# Fitting a nanobody to a DUF1840 protein

A phenylalanine sits on a strand of the target, bringing a flat aromatic ring to a site made of strands, helices and loops. The target is a DUF1840 domain-containing protein from Pseudomonadota, possibly just one domain of it. Every structure and outcome here is computed, and nothing has been measured.

Target sequence: MIITFKSRATADTIMFGDVAKDLLSLMGKAFEPRGIITLEQLPDAIARLREAAERSRAAQRGQPEPDDVDPARAPVPVSLAQRAVPLIEQLERSLRASQPVIWES

Starting nanobody: EVQLQASGGGFVQPGGSLRLSCAASGATLSNYNSGWFRQAPGKEREFVSAIYSGVVTDHYYADSVKGRFTISRDNSKNTVYLQMNSLRAEDTATYYCAWVPINPKIPDQIYWGQGTQVTVSS

Structure prediction before any mutation:
């Protein structure tokens, strides 16, 4: 499926459902055909995606995980950072404009 | 304007092979993530395969096609391919290509090709 993330503050972010599933899981969201990241949830969602993106970039550089990373978290693909960038930007702009982000298929 | 042309479909017996092509005009392939979807009559459109551009190129496949289908691209021809091997009757569908921009400064929208029919029958 194709997932579209929408915000009144931004243009849409469109991605294939396999990528969207990974990103939603990182944000603590179930993979469903539609849903919402509320304004209250945006700071945590952004933080989670940024941390995963940094782990992905560090893995791409061959760097070890920092000692304070939760070792129970699943490894991230080395390409995740580049795929997450547009969504992170959308979430950050939405937080600054006090707008939630929804997704639908 | 971006336009996608899907081609390469046809009639084939079970166990046969086809290669689908999706060529673009008005867009440069390296700026897009690309995928293939299919839709059989009376069924919902389903994901088949995707190829992601970037520093690291990734390939994704639906479980039903893993090991039989291979997605690839040729930037010099501005074309994405789907090599379909060991075809089965359940692979019969209209196949659609889709391109999604990866650059956040390009307007986000999905581009769809017109479908190409694949029919697998003995």
């Amino acid at each position: 499926m194709i997932i579209t993330f929408k915000s009144r503050a931004t243009a849409d972010t469109i991605m294939f459902g396999d990528v969207a599933k990974d990103l939603l899981s990182l944000m603590g969201k179930a993979f469903e055909p539609r849903g919402i990241i509320t304004l209250e949830q945006l700071p945590d969602a952004i933080a989670r995606l940024r941390e995963a993106a940094e782990r992905s970039r560090a893995a791409q550089r061959g760097q070890p995980e920092p000692d304070d990373v939760d070792p129970a978290r699943a490894p991230v693909p080395v390409s995740l950072a580049q795929r997450a960038v547009p969504l992170i930007e959308q979430l950050e702009r939405s937080l600054r404009a006090s707008q939630p982000v929804i997704w639908e298929s | 304007e971006v336009q996608l042309q899907a081609s390469g479909g046809g009639f084939v017996q079970p166990g046969g092979s086809l290669r689908l092509s999706c060529a673009a005009s008005g867009a440069t392939l390296s700026n897009y993530n690309s995928g293939w979807f299919r839709q059989a009559p009376g069924k919902e459109r389903e994901f088949v395969s995707a190829i992601y551009s970037g520093v690291v190129t990734d390939h994704y496949y639906a479980d039903s096609v893993k090991g039989r289908f291979t997605i690839s691209r040729d930037n010099s021809k501005n074309t994405v391919y789907l090599q379909m091997n060991s075809l089965r009757a359940e692979d019969t569908a209209t196949y659609y290509c889709a391109w999604v921009p990866i650059n956040p400064k390009i307007p986000d929208q999905i581009y769809w090709g017109q479908g190409t029919q694949v029919t697998v029958s003995s």

Numbering is sequential along each chain and follows no antibody scheme. All swaps are in the nanobody's binding loops, CDR1, CDR2 and CDR3. Each mutant is built on, and compared with, the best design so far. At first that is the starting nanobody, which has no reliably modelled position on the target.

## Tyrosine 52 to aspartate, valine 55 to threonine, valine 56 to glycine

What comes of making CDR2 more polar? The mutant is expected to be a weaker binder. It trades an aromatic ring for a charge and removes hydrophobic surface, but neither design docks convincingly, so no contact explains the result.

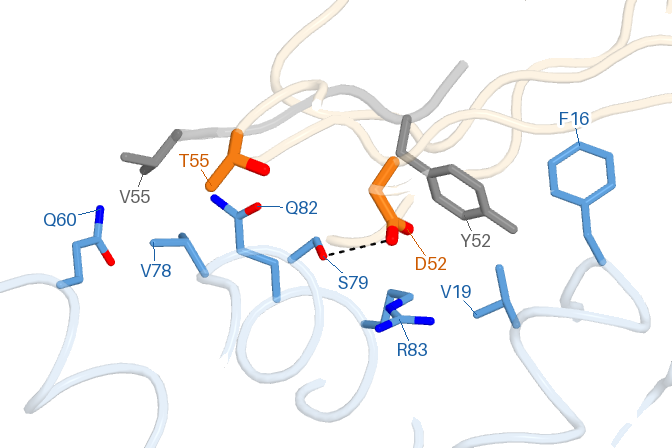
Tyrosine 52 to aspartate and valine 55 to threonine near target Phe16, Val19 and Arg83, with old side chains gray, new ones orange and target residues blue. Throughout, dashed lines are the polar contacts of just the one model drawn; some don't hold up in repeat predictions, and the text doesn't count them.

## Asparagine 33 to glutamate, valine 55 to asparagine, aspartate 58 to tryptophan, aspartate 108 to tyrosine

How do swaps across all three loops fare? Together they are predicted to impair binding. Two acids become aromatics and CDR1 gains an acid, yet the placement remains uncertain.

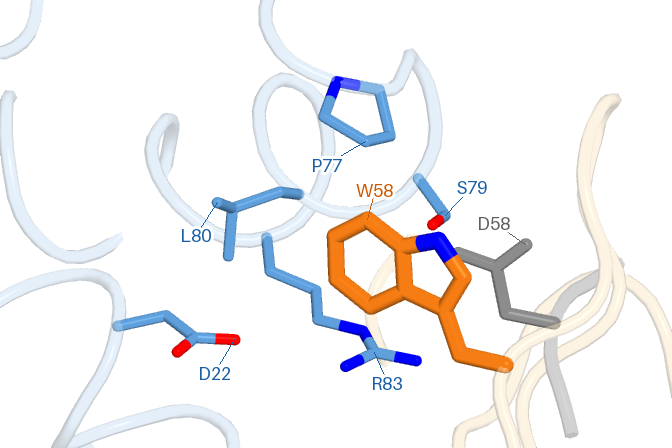
Aspartate 58 to tryptophan, with target Pro77, Ser79 and Arg83.

## Serine 34 to glycine, tyrosine 52 to glutamate, serine 53 to threonine, glutamine 109 to lysine

Does adding an acid to CDR2 and a base to CDR3 matter? With the two smaller swaps included, predicted binding is about unchanged. There is still no trustworthy interface, and the starting design stays.

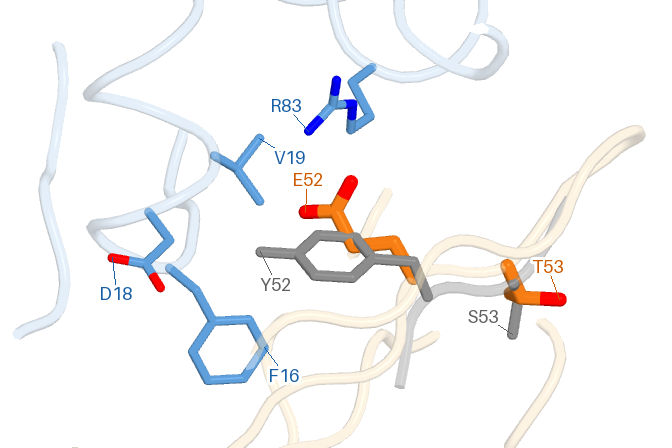
Tyrosine 52 to glutamate and serine 53 to threonine, with target Phe16, Asp18, Val19 and Arg83.

## Tyrosine 52 to phenylalanine, aspartate 58 to proline, proline 104 to tyrosine

What if CDR2 gains a proline and CDR3 loses one? This mutant, which also drops the hydroxyl at 52, underperforms in silico. Proline restricts the backbone, so both loops may change shape, but the model is too uncertain to tell.

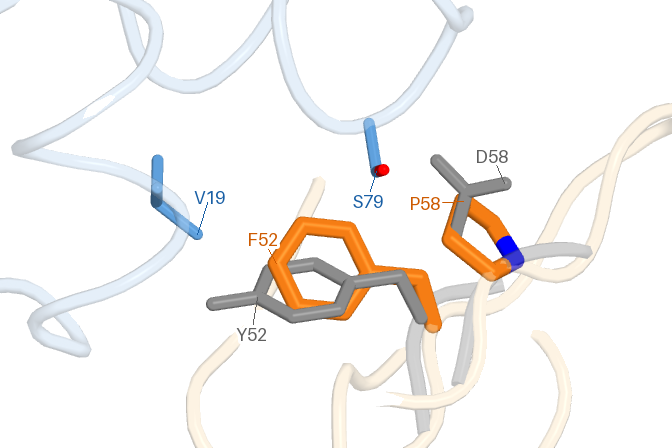
Overlay of tyrosine 52 to phenylalanine and aspartate 58 to proline, with target Val19 and Ser79.

## Glycine 35 to leucine, alanine 50 to arginine, tyrosine 52 to aspartate, glycine 54 to aspartate

How does a more highly charged CDR2 do beside a bulkier CDR1? The combination is expected to hurt. Three tiny residues grow at once, and no dependable pose emerges to show which swap matters.

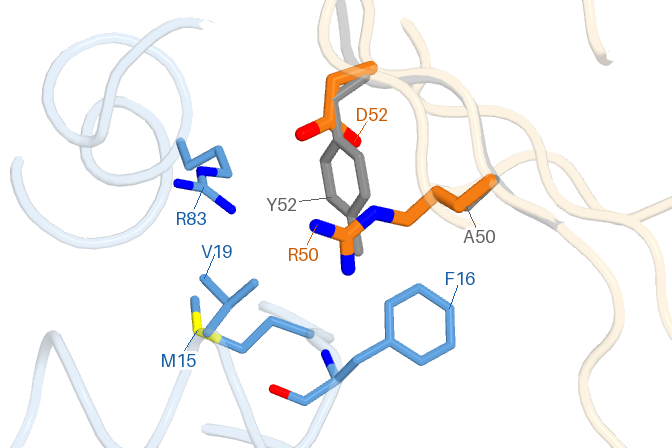
Overlay of tyrosine 52 to aspartate and alanine 50 to arginine, with target Met15, Phe16, Val19 and Arg83.

## Glycine 35 to asparagine, tyrosine 52 to leucine, valine 100 to methionine, aspartate 108 to leucine

What do three flexible hydrophobic side chains and an amide bring? A weaker binder is expected. The nanobody again finds no clear position, leaving the cause unknown.

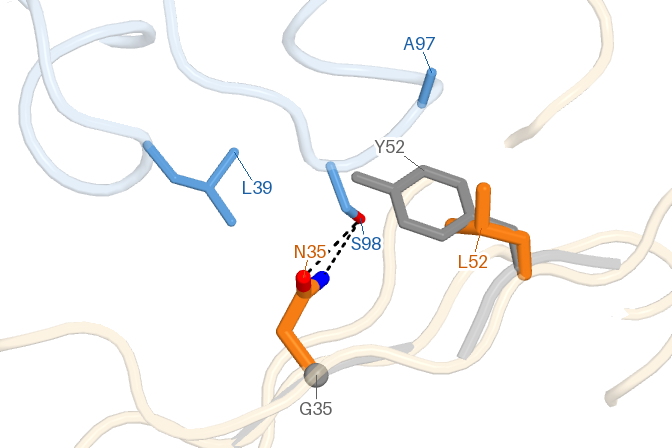
Overlay of tyrosine 52 to leucine and glycine 35 to asparagine, with target Leu39, Ala97 and Ser98.

## Isoleucine 102 to valine

Does one carbon in CDR3 make a difference? The swap is predicted to improve binding, and this mutant becomes the best design so far. A credible pose appears, with Val102 just brushing target Pro86 on a helix. So light a contact does not explain the gain, though the shorter side chain may let the loop settle.

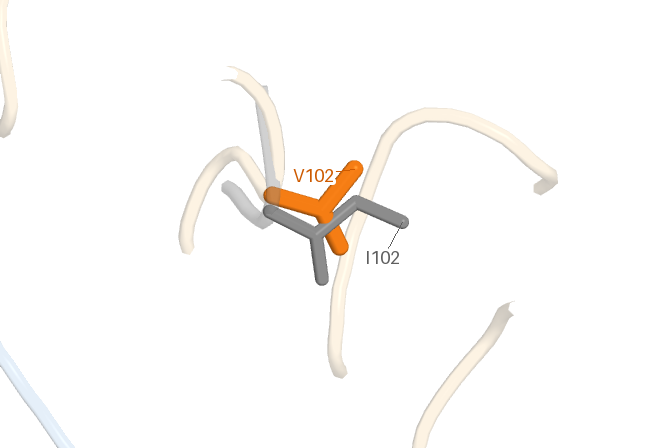
Isoleucine 102 to valine, with no target residue close enough to draw.

## Glycine 54 to serine, valine 100 to leucine, proline 104 to glutamine

What happens with one larger side chain in CDR2 and two in CDR3? The mutant is expected to be a much stronger binder, and all three swaps carry forward.

Val100 rested on target Ile14 and Phe16. Leu100 keeps both and also reaches target Ile2 and Met15, covering more of the hydrophobic strand surface. Pro104 simply lay against target Pro86, whereas Gln104 adds packing on target Ala11 and uses its amide to hydrogen-bond with target Thr13 and the Pro86 backbone. In CDR2, Gly54 grazed target Gln82, while Ser54 hydrogen-bonds to target Arg83.

Nanobody Pro101 and Asn103 also gain packing, on target Ile14 and Pro86 respectively. In exchange, nanobody Asn33 loses its packing on target Phe16, Val55 loses a backbone hydrogen bond to target Gln82, and Asp108 ends up near the like charge of target Asp12.

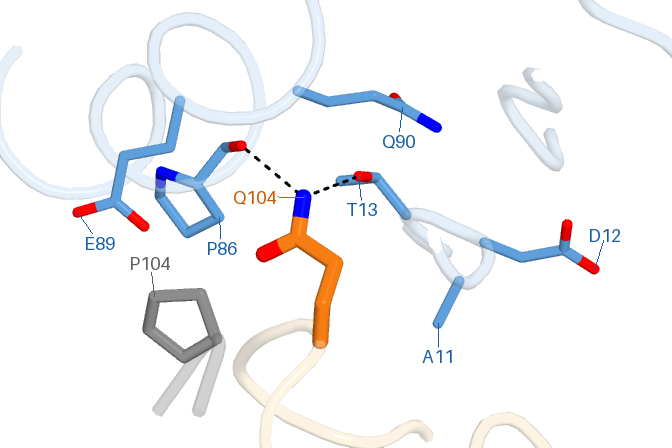
Proline 104 to glutamine, with target Ala11, Thr13 and Pro86.

## Leucine 100 to valine

What does undoing just this CDR3 swap reveal? The mutant underperforms badly in silico, so leucine stays. Valine holds target Ile14 and Phe16 but falls short of Ile2 and Met15. The new contacts of nanobody Ser54, Pro101 and Asn103 vanish too, although Tyr52 gains a hydrogen bond to target Asp18. Leucine's reach probably seats the wider interface.

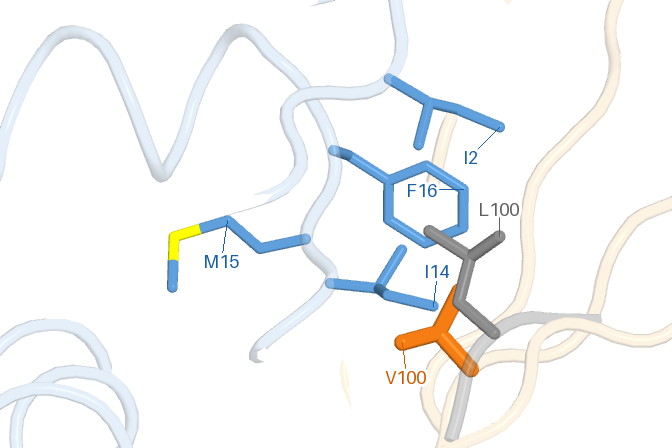
Leucine 100 to valine, with target Ile2, Ile14, Met15 and Phe16.

## Asparagine 33 to aspartate, tyrosine 52 to valine, serine 53 to glycine, aspartate 108 to glycine

What follows when CDR1 gains an acid, CDR3 loses one and CDR2 slims down? The mutant outperforms in silico and takes over as the best design so far.

Asn33 only skimmed target Phe16. Asp33 packs against it and forms a salt bridge with target Arg83. Gly108, lightly touching target Ile14, gives up the aspartate's packing and hydrogen bond with target Asp12 but also ends their like-charge encounter. Val52 keeps the tyrosine's contacts with target Val19 and Arg83 while losing Phe16. Gly53 grazes the target helix at Ser79, Gln82 and Arg83, where serine made no steady contact.

Nanobody Asp58 now packs on target Pro77, while Ser54 loses its hydrogen bond and Pro101 its packing. Better charge matching is a plausible reason for the gain, but no swap is tested alone.

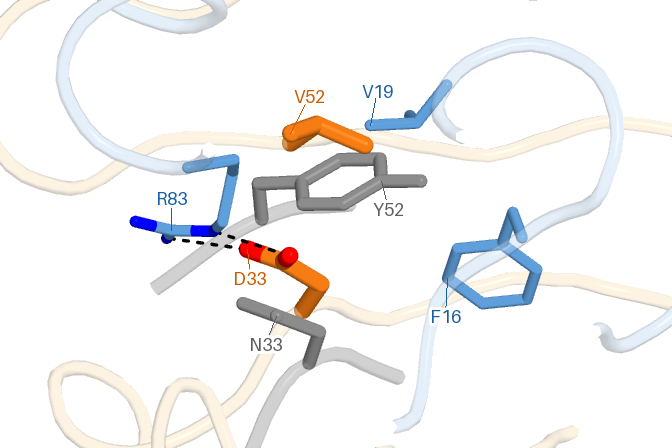
Tyrosine 52 to valine and asparagine 33 to aspartate, with target Phe16, Val19 and Arg83.

## Isoleucine 110 to proline

How does a rigid ring do at this CDR3 position? Predicted binding hardly moves, and isoleucine is kept. Ile110 covers target Ile2 and Ile14, and proline only Ile2. Nanobody Pro101 regains target Ile14, perhaps compensating, while Val52 loses packing on target Arg83, and Asn103 and Gln104 lose contacts with target Pro86.

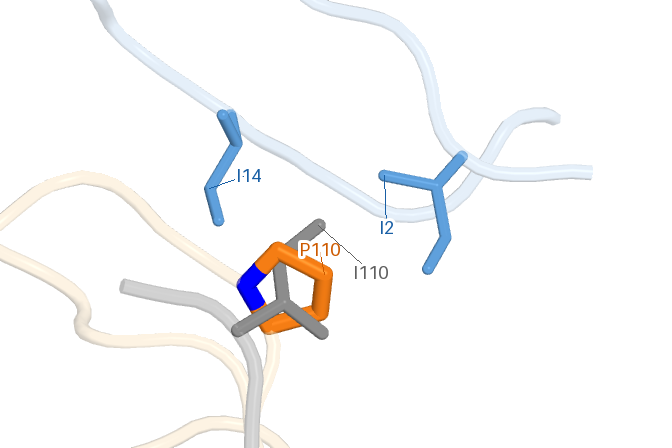
Isoleucine 110 to proline, with target Ile2 and Ile14.

## Glycine 53 to glutamine, serine 54 to lysine, leucine 100 to tryptophan, valine 102 to glutamine

What do larger side chains do in CDR2 and CDR3? They are predicted to impair binding severely, and the reliable pose is lost. Nanobody residues 53, 54 and 102 all bordered target Arg83, which may repel a lysine, and tryptophan may overfill Leu100's place on the strands.

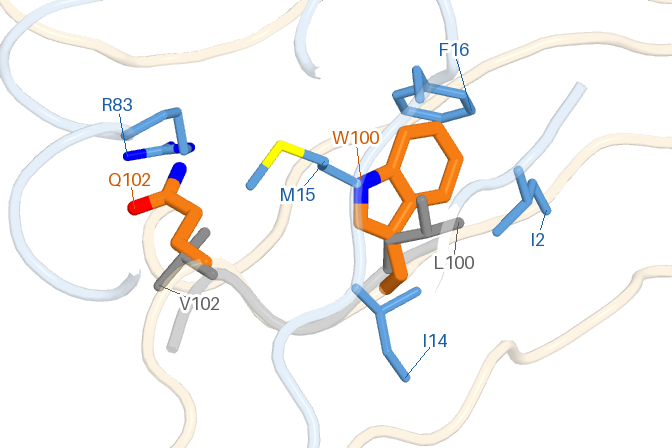
Overlay of leucine 100 to tryptophan and valine 102 to glutamine, with target Ile2, Ile14, Phe16 and Arg83.

## Threonine 57 to serine

Does this CDR2 methyl group count? The mutant performs about the same in silico, and threonine remains. Either residue only grazes target Ser79, suggesting that the methyl contributes little.

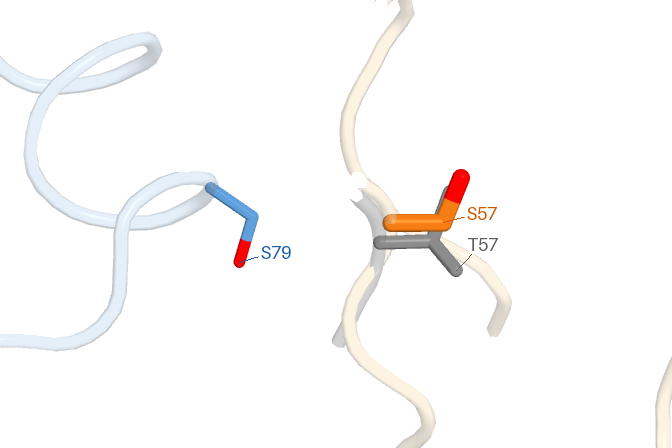
Threonine 57 to serine, with target Ser79.

## Aspartate 33 to lysine, glycine 35 to serine, valine 56 to glutamine

What does a CDR1 charge reversal do alongside two polar swaps? A far weaker binder is expected, with no convincing pose. Lys33 would put a positive charge where aspartate paired with target Arg83, a likely penalty. The other swaps may contribute, since Gly35 lay close to target Phe16 and Val56 packed on target Val78.

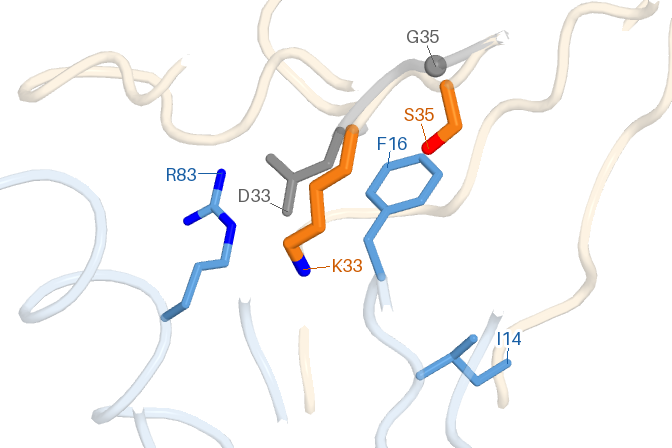
Overlay of aspartate 33 to lysine and glycine 35 to serine, with target Ile14, Phe16 and Arg83.

## Alanine 50 to asparagine

How does an amide fare at the start of CDR2? It is expected to hurt. Both residues pack on target Phe16, but with asparagine, nanobody Phe47 loses that ring, Phe37 loses target Met1 and Val52 loses target Arg83. The larger, polar side chain seems to disturb a close hydrophobic fit.

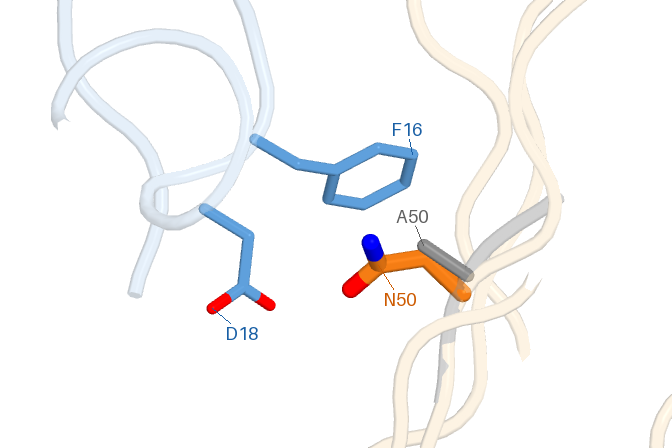
Alanine 50 to asparagine, with target Phe16 and Asp18.

## Glycine 53 to tryptophan, aspartate 58 to phenylalanine, leucine 100 to tryptophan

What about three aromatic side chains across CDR2 and CDR3? The mutant underperforms by a wide margin in silico and cannot be placed reliably. Phenylalanine cannot make Asp58's hydrogen bond to target Ser79, and the tryptophans may crowd the target's helix and strands.

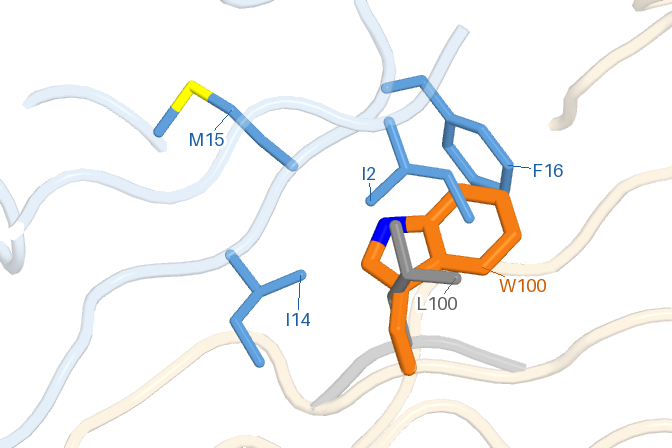
Overlay of leucine 100 to tryptophan, with target Ile2, Ile14, Met15 and Phe16.

## Aspartate 33 to glutamine, alanine 50 to proline, aspartate 58 to leucine, glutamine 104 to lysine

How does the nanobody respond to losing two acids and gaining a proline and a base? These swaps are expected to hurt greatly, and the pose becomes uncertain. They remove the groups that bonded to target Arg83, Ser79, Thr13 and Pro86, and proline may distort the backbone beside target Phe16. Their separate effects are unknown.

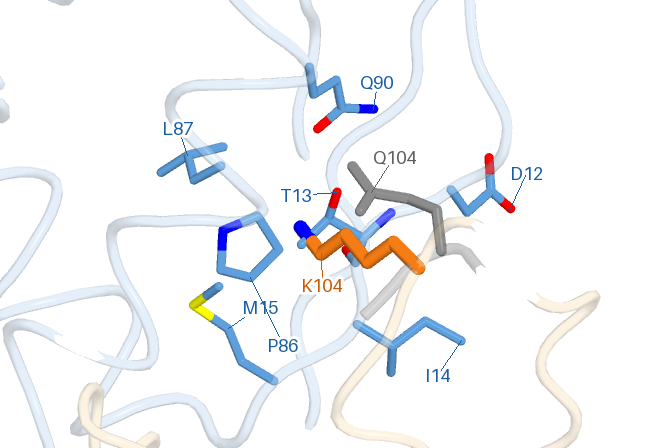
Overlay of glutamine 104 to lysine, with target Asp12, Thr13, Pro86 and Gln90.

## Serine 34 to glycine, glycine 53 to phenylalanine, isoleucine 110 to leucine

What results from one swap in each loop? Binding is predicted to be sharply impaired, although a pose survives. Position 34 still skims target Phe16, Phe53 makes a backbone hydrogen bond to target Arg83, and Leu110 keeps target Ile2 but loses Ile14.

Nanobody Ser54, Gln104 and Pro107 gain contacts, but Phe47, Val52 and Asp58 lose their packing on target Phe16, Val19 and Pro77 respectively. The ring at 53 may shift the nanobody, though its effect is not isolated.

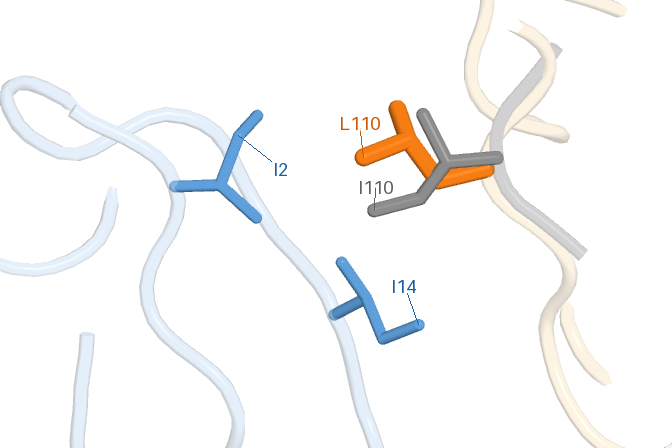
Isoleucine 110 to leucine, with target Ile2 and Ile14.

## Glycine 35 to threonine, leucine 100 to phenylalanine, asparagine 103 to arginine

How do larger residues in CDR1 and CDR3 work together? The mutant is expected to be a much weaker binder and has no dependable pose. Thr35 and Phe100 both add bulk near target Phe16, which may crowd it, while a long, charged arginine replaces the asparagine that rested on target Pro86.

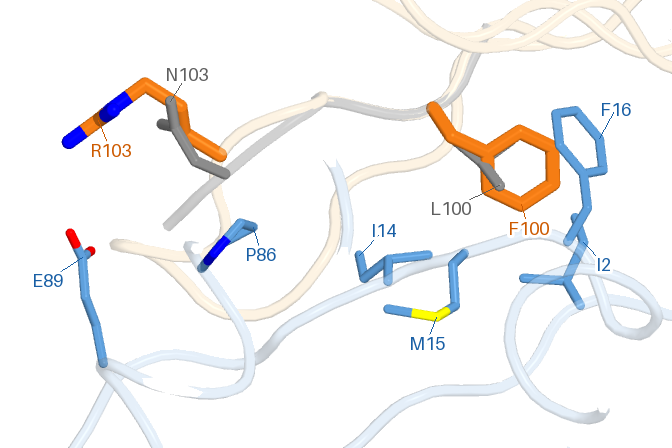
Overlay of leucine 100 to phenylalanine and asparagine 103 to arginine, with target Ile14, Phe16, Pro86 and Glu89.

## The resulting nanobody

The best design overall carries Asp33, Val52, Gly53, Ser54, Leu100, Val102, Gln104 and Gly108. It is expected to be a far stronger binder than the start, although its modelled interface is only moderately certain.

Final sequence: EVQLQASGGGFVQPGGSLRLSCAASGATLSNYDSGWFRQAPGKEREFVSAIVGSVVTDHYYADSVKGRFTISRDNSKNTVYLQMNSLRAEDTATYYCAWLPVNQKIPGQIYWGQGTQVTVSS

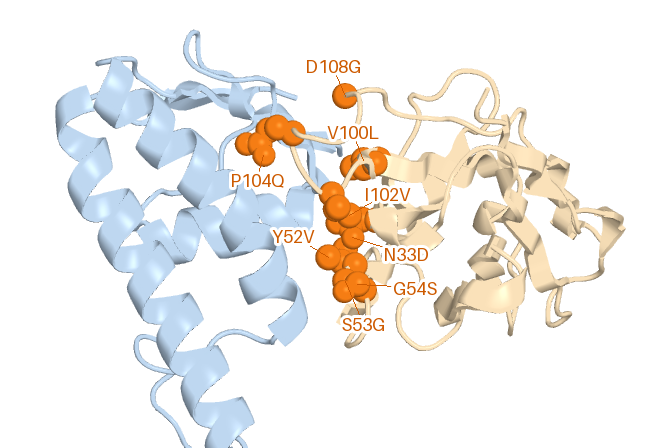
The whole complex, with the target pale blue, the nanobody pale orange and side chains that differ from the start as orange spheres.

## What this target wants from a binder

The predictions favor a close hydrophobic fit over target Ile2, Ile14, Met15 and Phe16. Nanobody Leu100 touches all four, and its advantage over valine is shown in isolation. Small Ala50 and Ile110 support it, along with framework Phe37, Phe47 and Trp112. Nearby, nanobody Val52 and Tyr60 cover target Val19, and Val56 meets target Val78.

Around this patch, the favored design uses matched polar groups: an acid at 33 for target Arg83, Asp58 for target Ser79, and an amide at 104 for target Thr13 and the Pro86 backbone. Valine is preferred to isoleucine at 102, and Asn103 rests on target Pro86.

The predictions argue against valine at 100 and asparagine at 50. Less certainly, because these swaps come in groups, they also argue against aromatics at 100, bulk at 35 or 53, positive charges facing target Arg83 and an acid beside target Asp12.